# A nanobody on the helices of a DUF3572 protein

The starting design was a 113-residue nanobody, modelled against a largely helical face of a DUF3572 family protein from Ahrensiaceae.

Target sequence: MTPLSHTAAEALALAGLARLAADDELLLRFCELTGILSNEMREAATQPNFLPGVLDFYLAHEPDLLDWARGDDFPPEHVMAARYALAPEDMAGMQ

Starting nanobody: DVQLVESGGGLVQPGGSLRLSCAASESLTDYDVMAWYRQGPGEQRELVAVISLEDLTKYADSVKGRFTISRDNAKNMVYLLMSNLRPEDTAVYYCNRVNSTPWGQGTQVTVSS

A model of the two together, with the target as the first chain:
């Protein structure tokens, strides 16, 4: 697996965000799990842990992850690679 | 499915500006995450800018403050405004949806004195 750049990982997370924003059920579940209200999403997106949180949402529920990866025709393992690229502080101890 | 045609490249001196355009064959919506990529001589293709819903944008560190991605969904257009160009910005520039595998021909940008 080729490592993703930080910006490529952000782009993948933004694609995941767009997908959940377009699906009322996914959006509702994301908001319930994160505590973010739907009218607060733009402000939440300025926070440094927001995009990693979008990726974590999919990583925590494999059927949604696999549906996304199949629908957009990319390998599902790219989501984990993007998660590592976005959270160097959280992953720094793993070296 | 969606065809994307890049244009607006050319030869420019260092410090100059160019605006690249990307015309889509189908309607673009706020849920389409669009990006510009580039591939320089002997280099791997790299993502330089992405635009998502609510016009949320992200940029590679190498272009921050110099490049601006934008779009006009009514015209099915995505743009990349490049300012203060440097020789290392020389590349073929491609527009695509994030995660899409078909690549267009791209548009050549050459920054040289």

Both the structures and the verdicts on whether a swap strengthened, weakened or preserved binding were computed, not measured. Numbering runs sequentially along each chain and follows no antibody scheme.

CDR2 supplied much of the interface. The binder's V50, S52 and L56 gathered around target L14, joined by V33 from CDR1, while binder L53 lay against target L17 and A18. Salt bridges flanked this nonpolar patch, from binder K58 to target E10 and from binder E54 to target R42. Farther out, binder Y31 rested on target A21 and A22, and binder Y59 made a backbone hydrogen bond to target T7. In CDR3, V98 met target A11 and N99 met target F74.

## CDR2 and CDR3 along the helical face

The first candidate swapped E to D at position 54 and N to L at position 99. Relative to the starting design, it was predicted to bind about the same. The shorter D54 lost the salt bridge and backbone hydrogen bond to target R42. The nanobody also settled differently, with L99 away from target F74 and against L17, A21, M41 and R42, so the tie said little about either swap in the original pose. The starting sequence remained the working design.

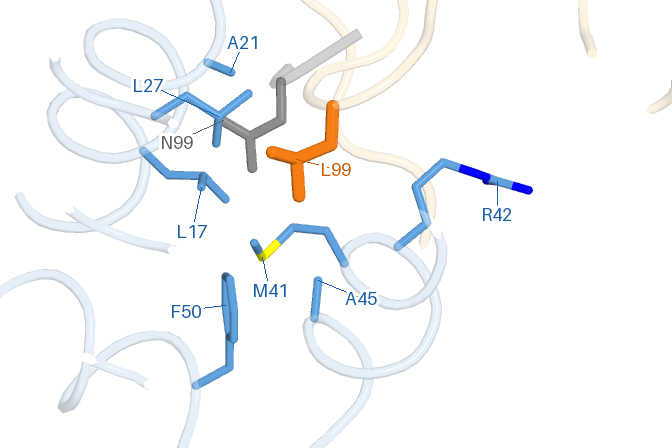
N to L at position 99 near target L17, A21, M41 and R42, with the old binder laid onto the new pose, the old side chain gray, the new one orange and target residues blue. Dashes in these pictures mark polar contacts in a single prediction; a bond that most other predictions lack is treated as absent in the text.

Next came K to R at position 58 with V to P at position 98, which was expected to come out behind the working design. R58 preserved the salt bridge to target E10 and also reached L14, and P98 still touched target A11. Binder S52 gained a hydrogen bond to the backbone of target L14, while binder V33 lost contact with that residue. These exchanges did not clearly explain the decline, although proline may have constrained CDR3 unfavorably.

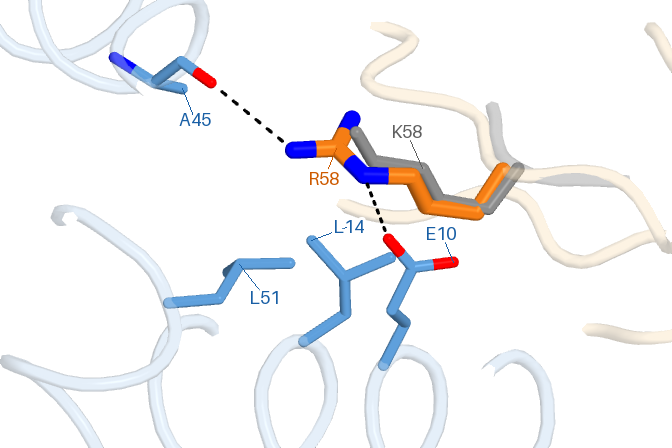
K to R at position 58, shown with target E10, L14, A45 and L51.

When S to T at position 52 and L to T at position 53 were introduced, predicted binding fell sharply. The complex could not be placed reliably, leaving no new contacts to read. S52 had sat against target L14, and L53 had covered target L17 and A18. Threonine could have crowded the first site or offered too little nonpolar surface at the second.

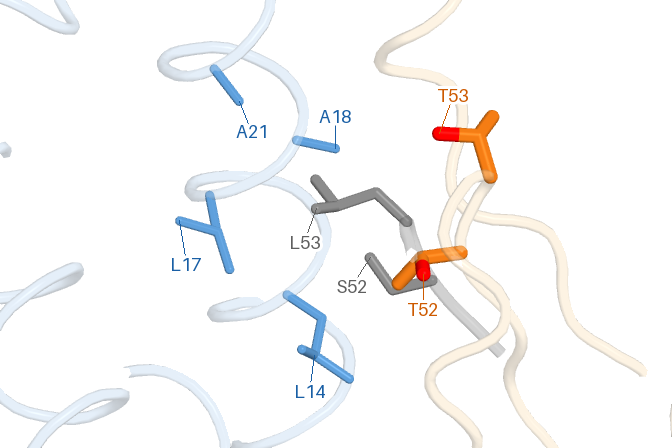
The threonine swaps at positions 52 and 53, beside target L14, L17, A18 and A21.

For L to I at both positions 53 and 56, the affinity prediction was an improvement. I53 kept the contacts with target L17 and A18, while I56 held target L14 and added A45. Binder S52 also gained a hydrogen bond to the backbone of target L14. Isoleucine is as large as leucine but branches closer to the main chain, which may have adjusted the loop's fit while keeping it hydrophobic. Both swaps were carried into the new working design.

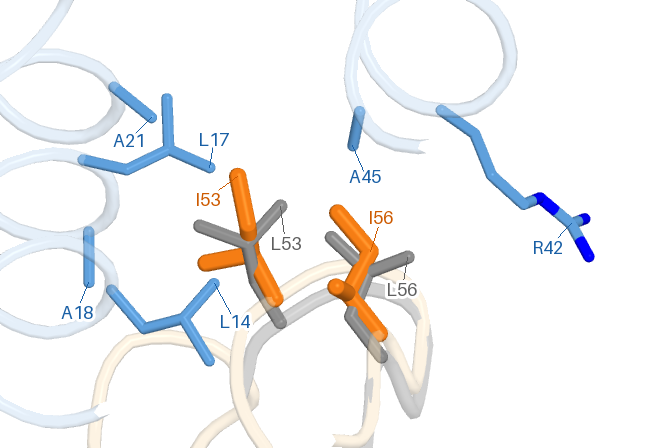
L to I at positions 53 and 56, among target L14, L17, A18 and A45.

Relative to that design, a candidate with S to Y at position 52 and V to E at position 98 was computed to bind far worse. No dependable pose emerged. The small S52 had lain close enough to bond to the target's backbone, where a tyrosine ring would be hard to accommodate. V98 had faced target A11 and A15, whose methyl groups offer nothing to a carboxylate. Either swap could have been responsible.

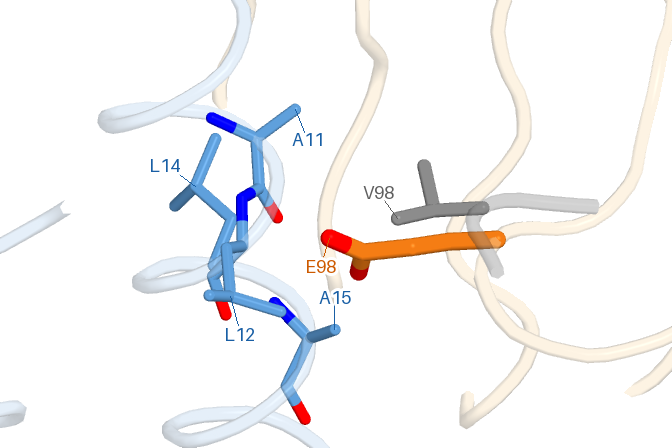
V to E at position 98, laid onto the earlier design's pose near target A11, L12, L14 and A15.

Swapping S to E at position 52 and E to Y at position 54 was expected to leave the nanobody far behind the working design. Its placement on the target was again uncertain. The pair put a longer, charged side chain beside target L14 and removed the charge that had paired with target R42, both plausible costs.

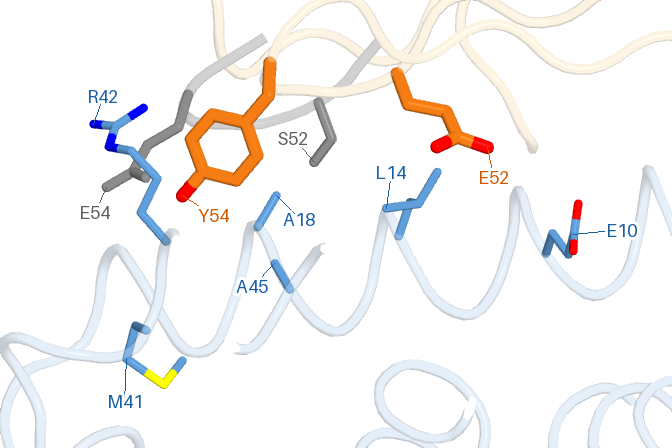
S to E at position 52 and E to Y at position 54, with target L14, M41, R42 and A45.

## The CDR1 edge and its CDR2 neighbors

With Y to A at position 31 and I to L at position 56, computed binding declined. The tyrosine had covered target A21 and A22, whereas A31 only grazed target A18. L56 reached target L14 and A45 just as isoleucine had. The contacts therefore pointed toward the missing ring, though the swaps were not tried separately.

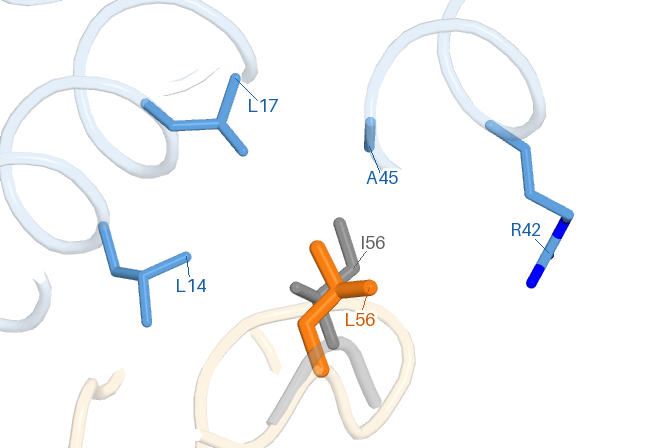
I to L at position 56, beside target L14, L17, R42 and A45.

Pairing Y to A at position 31 with I to S at position 53 also gave a predicted decline in affinity. A31 again only brushed target A18, and S53 kept no lasting contact where isoleucine had met target L17 and A18. The hydrogen bond from binder S52 to the target backbone disappeared too. Shrinking both side chains probably left too much of this nonpolar stretch uncovered.

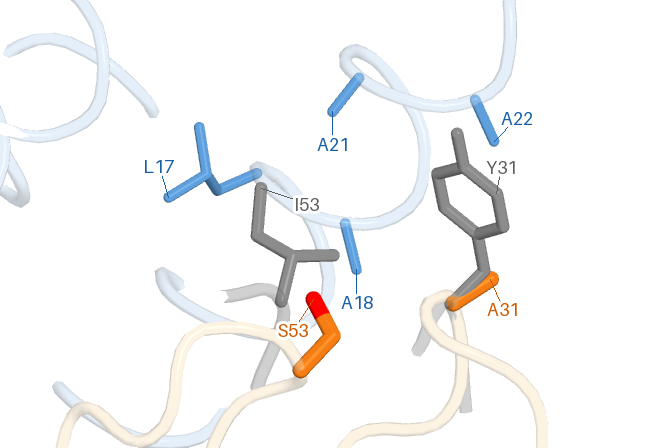
Y to A at position 31 and I to S at position 53, facing target L17, A18, A21 and A22.

The candidate carrying E to Q at position 54 and I to V at position 56 was predicted to bind much worse than the working design. It yielded no trustworthy model of the complex. Glutamine could not retain a salt bridge to target R42, and valine had less reach toward target L14 and A45, but why such conservative swaps cost so much remained unclear.

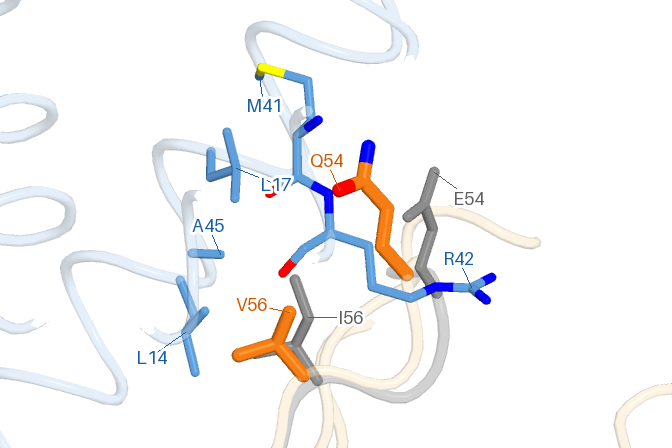
E to Q at position 54 and I to V at position 56, near target L14, M41, R42 and A45.

Y to W at position 31, together with Y to R at position 59, was expected to fall well behind. No binding mode could be assigned with confidence. Tryptophan may have been too large for the site over target A21 and A22. Y59 had made only glancing contact with target T7, but arginine there might have disturbed the binder's own loop.

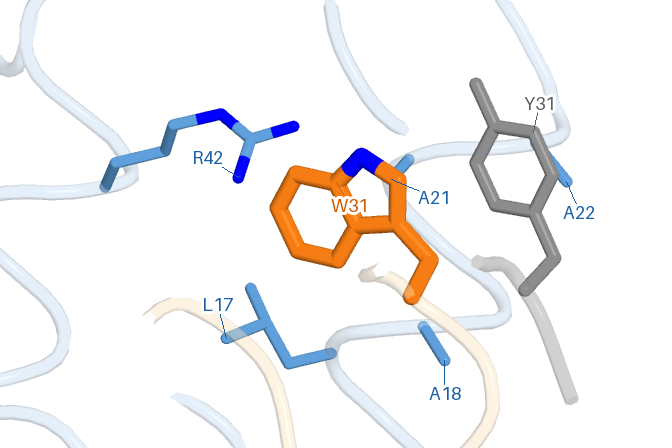
Y to W at position 31, shown with target L17, A18, A21 and A22.

When Y to A at position 31 was combined with S to L at position 52, predicted binding dropped steeply, and no reliable pose was found. The earlier A31 candidates had both kept a defined pose, which cast suspicion on L52. Leucine lacked serine's hydrogen-bonding hydroxyl and needed more room against target L14.

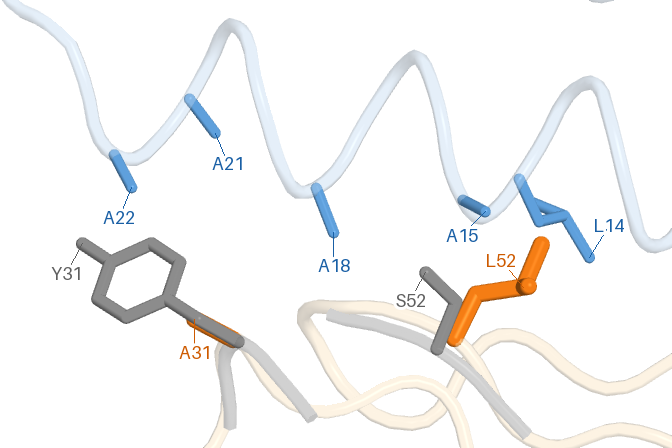
Y to A at position 31 and S to L at position 52, laid onto the earlier design's pose by target L14, A18, A21 and A22.

For Y to M at position 31 with S to I at position 52, the prediction was a large loss of affinity. This nanobody also lacked a convincing placement. A flexible chain had replaced the flat ring over target A21 and A22, and a branched one had replaced serine. Position 52 seemed to gain nothing from hydrophobic bulk, despite facing a leucine.

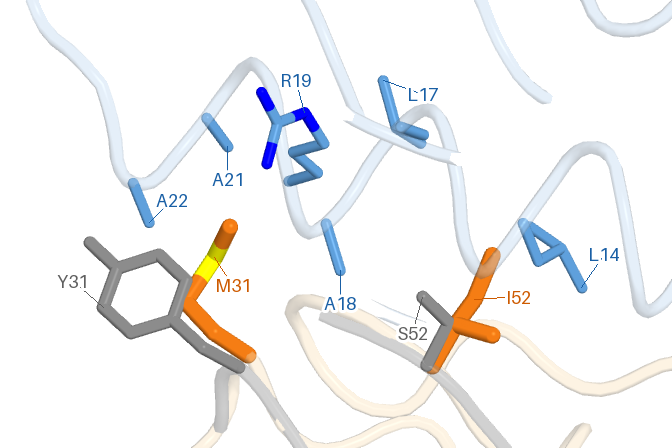
Y to M at position 31 and S to I at position 52, overlaid on the earlier design's pose with target L14, A18, A21 and A22.

Relative to the working design, the candidate with Y to F at position 31 and E to W at position 54 was predicted to bind better. F31 stayed on target A21 and A22, so that contact needed no hydroxyl. W54 gave up the salt bridge and lay against target L17, M41, R42 and A45. Burying this largely nonpolar patch under an indole was the likelier source of the gain, though the swaps were not separated. Binder S52 lost its hydrogen bond but remained against target L14. This became the working design, with F31, I53, W54 and I56.

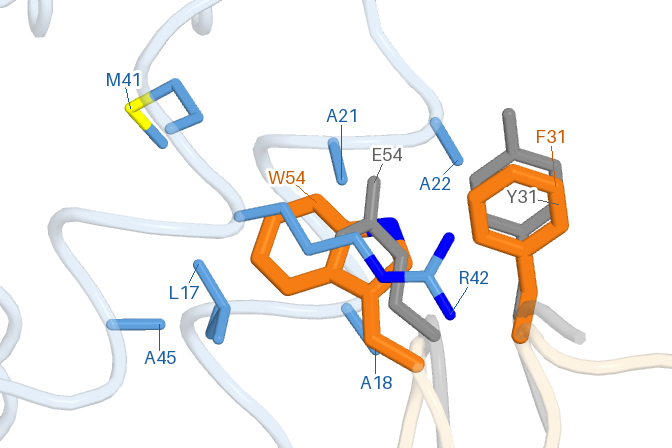
Y to F at position 31 and E to W at position 54, with target L17, A21, A22, M41, R42 and A45.

## Around target L14 and out toward F74

A candidate with S to D at position 52 and I to L at position 53 was expected to trail this design by a wide margin. D52 still touched target L14, L53 still touched target L17, and binder W54 even gained a backbone hydrogen bond to target R42. However, binder V33, I56 and N99 lost their respective contacts with target A15, L14 and F74. A carboxylate in the nonpolar center may have unsettled the surrounding fit.

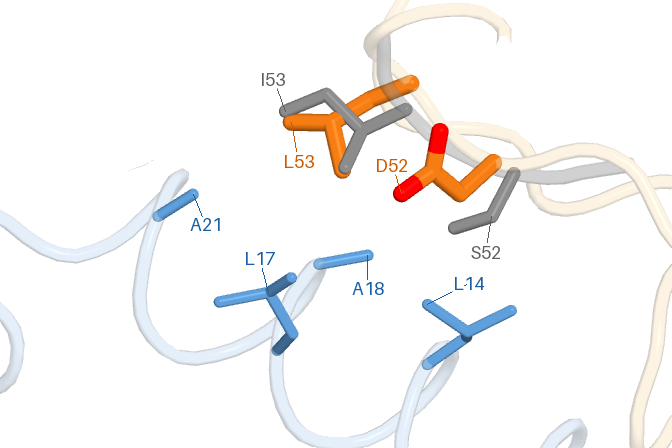
S to D at position 52 and I to L at position 53, beside target L14, L17, A18 and A21.

When Y to R at position 59 and N to R at position 99 went in, modelled binding weakened greatly. Y59 had made a backbone hydrogen bond to target T7 in the working design, but R59 merely skimmed that residue. R99 traded asparagine's steady contact with target F74 for faint ones with L12, D72, F74 and H78. Neither arginine formed a salt bridge, even with target D72 nearby, so the added charges probably went uncompensated.

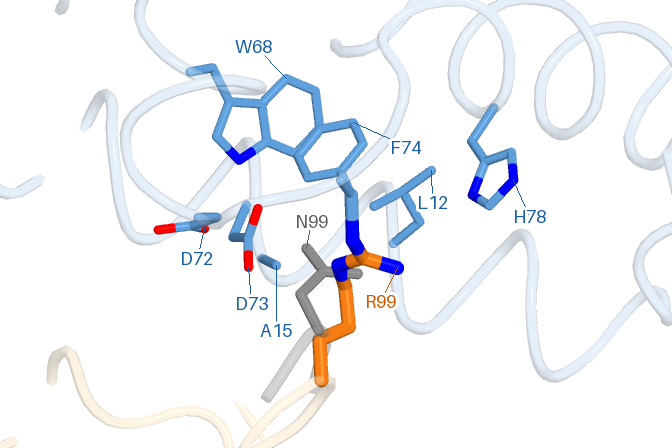
N to R at position 99, near target L12, D72, F74 and H78.

The affinity prediction for S to N at position 52 with N to Y at position 99 was a steep decline. N52 stayed against target L14, and Y99 reached target L12 as well as F74. Meanwhile binder V33 lost target A15, and binder I53 lost target L17. The broader contact at the rim apparently could not offset a looser center.

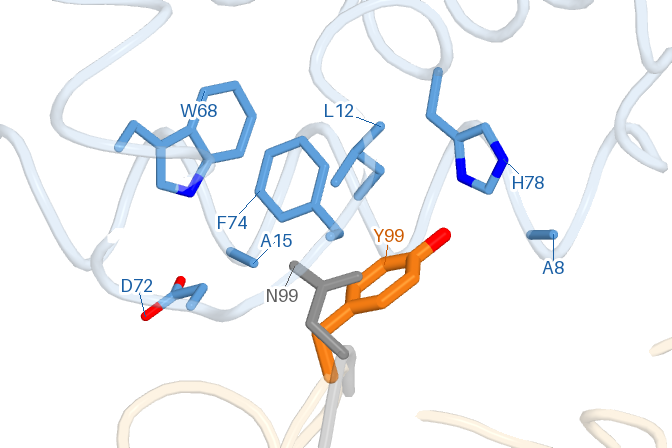
N to Y at position 99, shown with target L12, W68, D72 and F74.

With I to L at position 56 and S to G at position 100, the nanobody was predicted to bind better than the working design. In that design I56 had touched only target L14, whereas L56 also reached A45. Binder S52 recovered its hydrogen bond to the target backbone, and binder V98 added target A15. Neither serine nor glycine at position 100 made a stable target contact, so any contribution was presumably indirect, perhaps through the shape of CDR3. Both swaps were kept, returning position 56 to its original leucine.

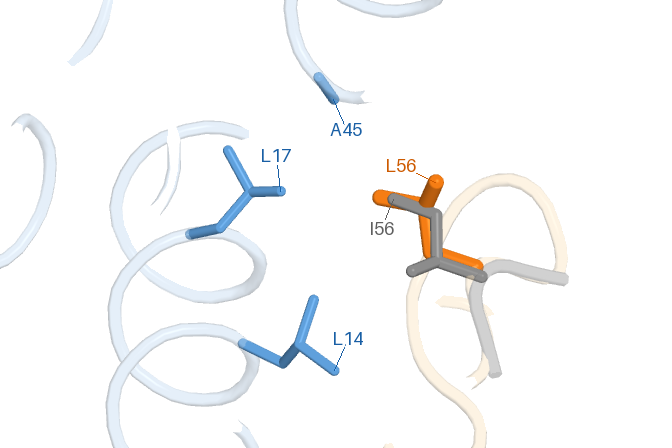
I to L at position 56, among target L14, L17 and A45.

Swapping W to E at position 54 and K to I at position 58 was expected to put the candidate far behind the new working design. No credible pose remained. The swaps removed both the indole that had covered target L17, M41, R42 and A45 and the amine that had paired with target E10. Since glutamate at position 54 had supported a defined pose earlier, losing the lysine probably contributed.

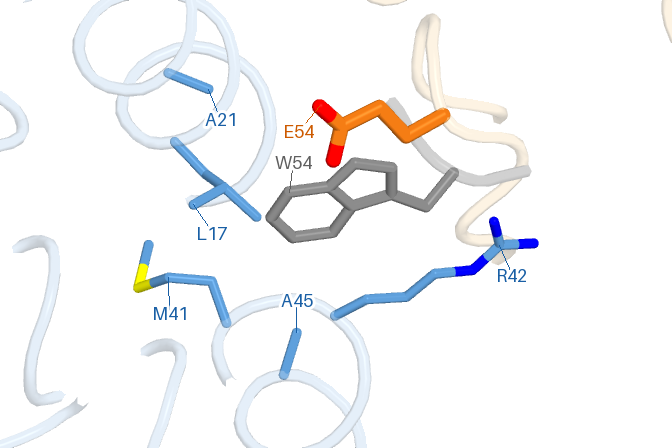
W to E at position 54, laid onto the earlier design's pose near target L17, M41, R42 and A45.

## The interface as a whole

The best design overall differed from the start by Y to F at position 31, L to I at position 53, E to W at position 54 and S to G at position 100. It was predicted to bind far better than the starting nanobody, and its interface was modelled with confidence.

Final nanobody: DVQLVESGGGLVQPGGSLRLSCAASESLTDFDVMAWYRQGPGEQRELVAVISIWDLTKYADSVKGRFTISRDNAKNMVYLLMSNLRPEDTAVYYCNRVNGTPWGQGTQVTVSS

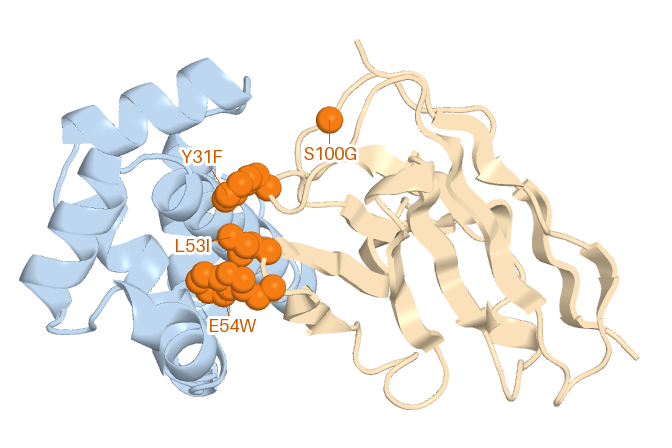
The whole final complex, with the target pale blue, the binder pale orange and the side chains that differ from the start as orange spheres.

The predictions favored close hydrophobic coverage of the target helix around L14, supplied by binder V33, V50, I53, L56 and V98. Leucine and isoleucine at position 56 each appeared in an improved candidate. Beside this core, the predictions favored a phenyl ring at position 31 over target A21 and A22, and tryptophan at position 54 across target L17, M41, R42 and A45. The best design also kept a positive charge at position 58 for target E10 and asparagine at position 99 against target F74.

At position 52 the predictions favored the small serine: every candidate that replaced it with something larger fared far worse, whether the replacement was polar, charged or hydrophobic. They also argued against trimming positions 31 and 53 to small side chains, or adding charge at positions 59, 98 and 99. Because every swap came with a partner, these preferences remained inferences, the best supported being to keep serine at position 52 and preserve the nonpolar packing around it.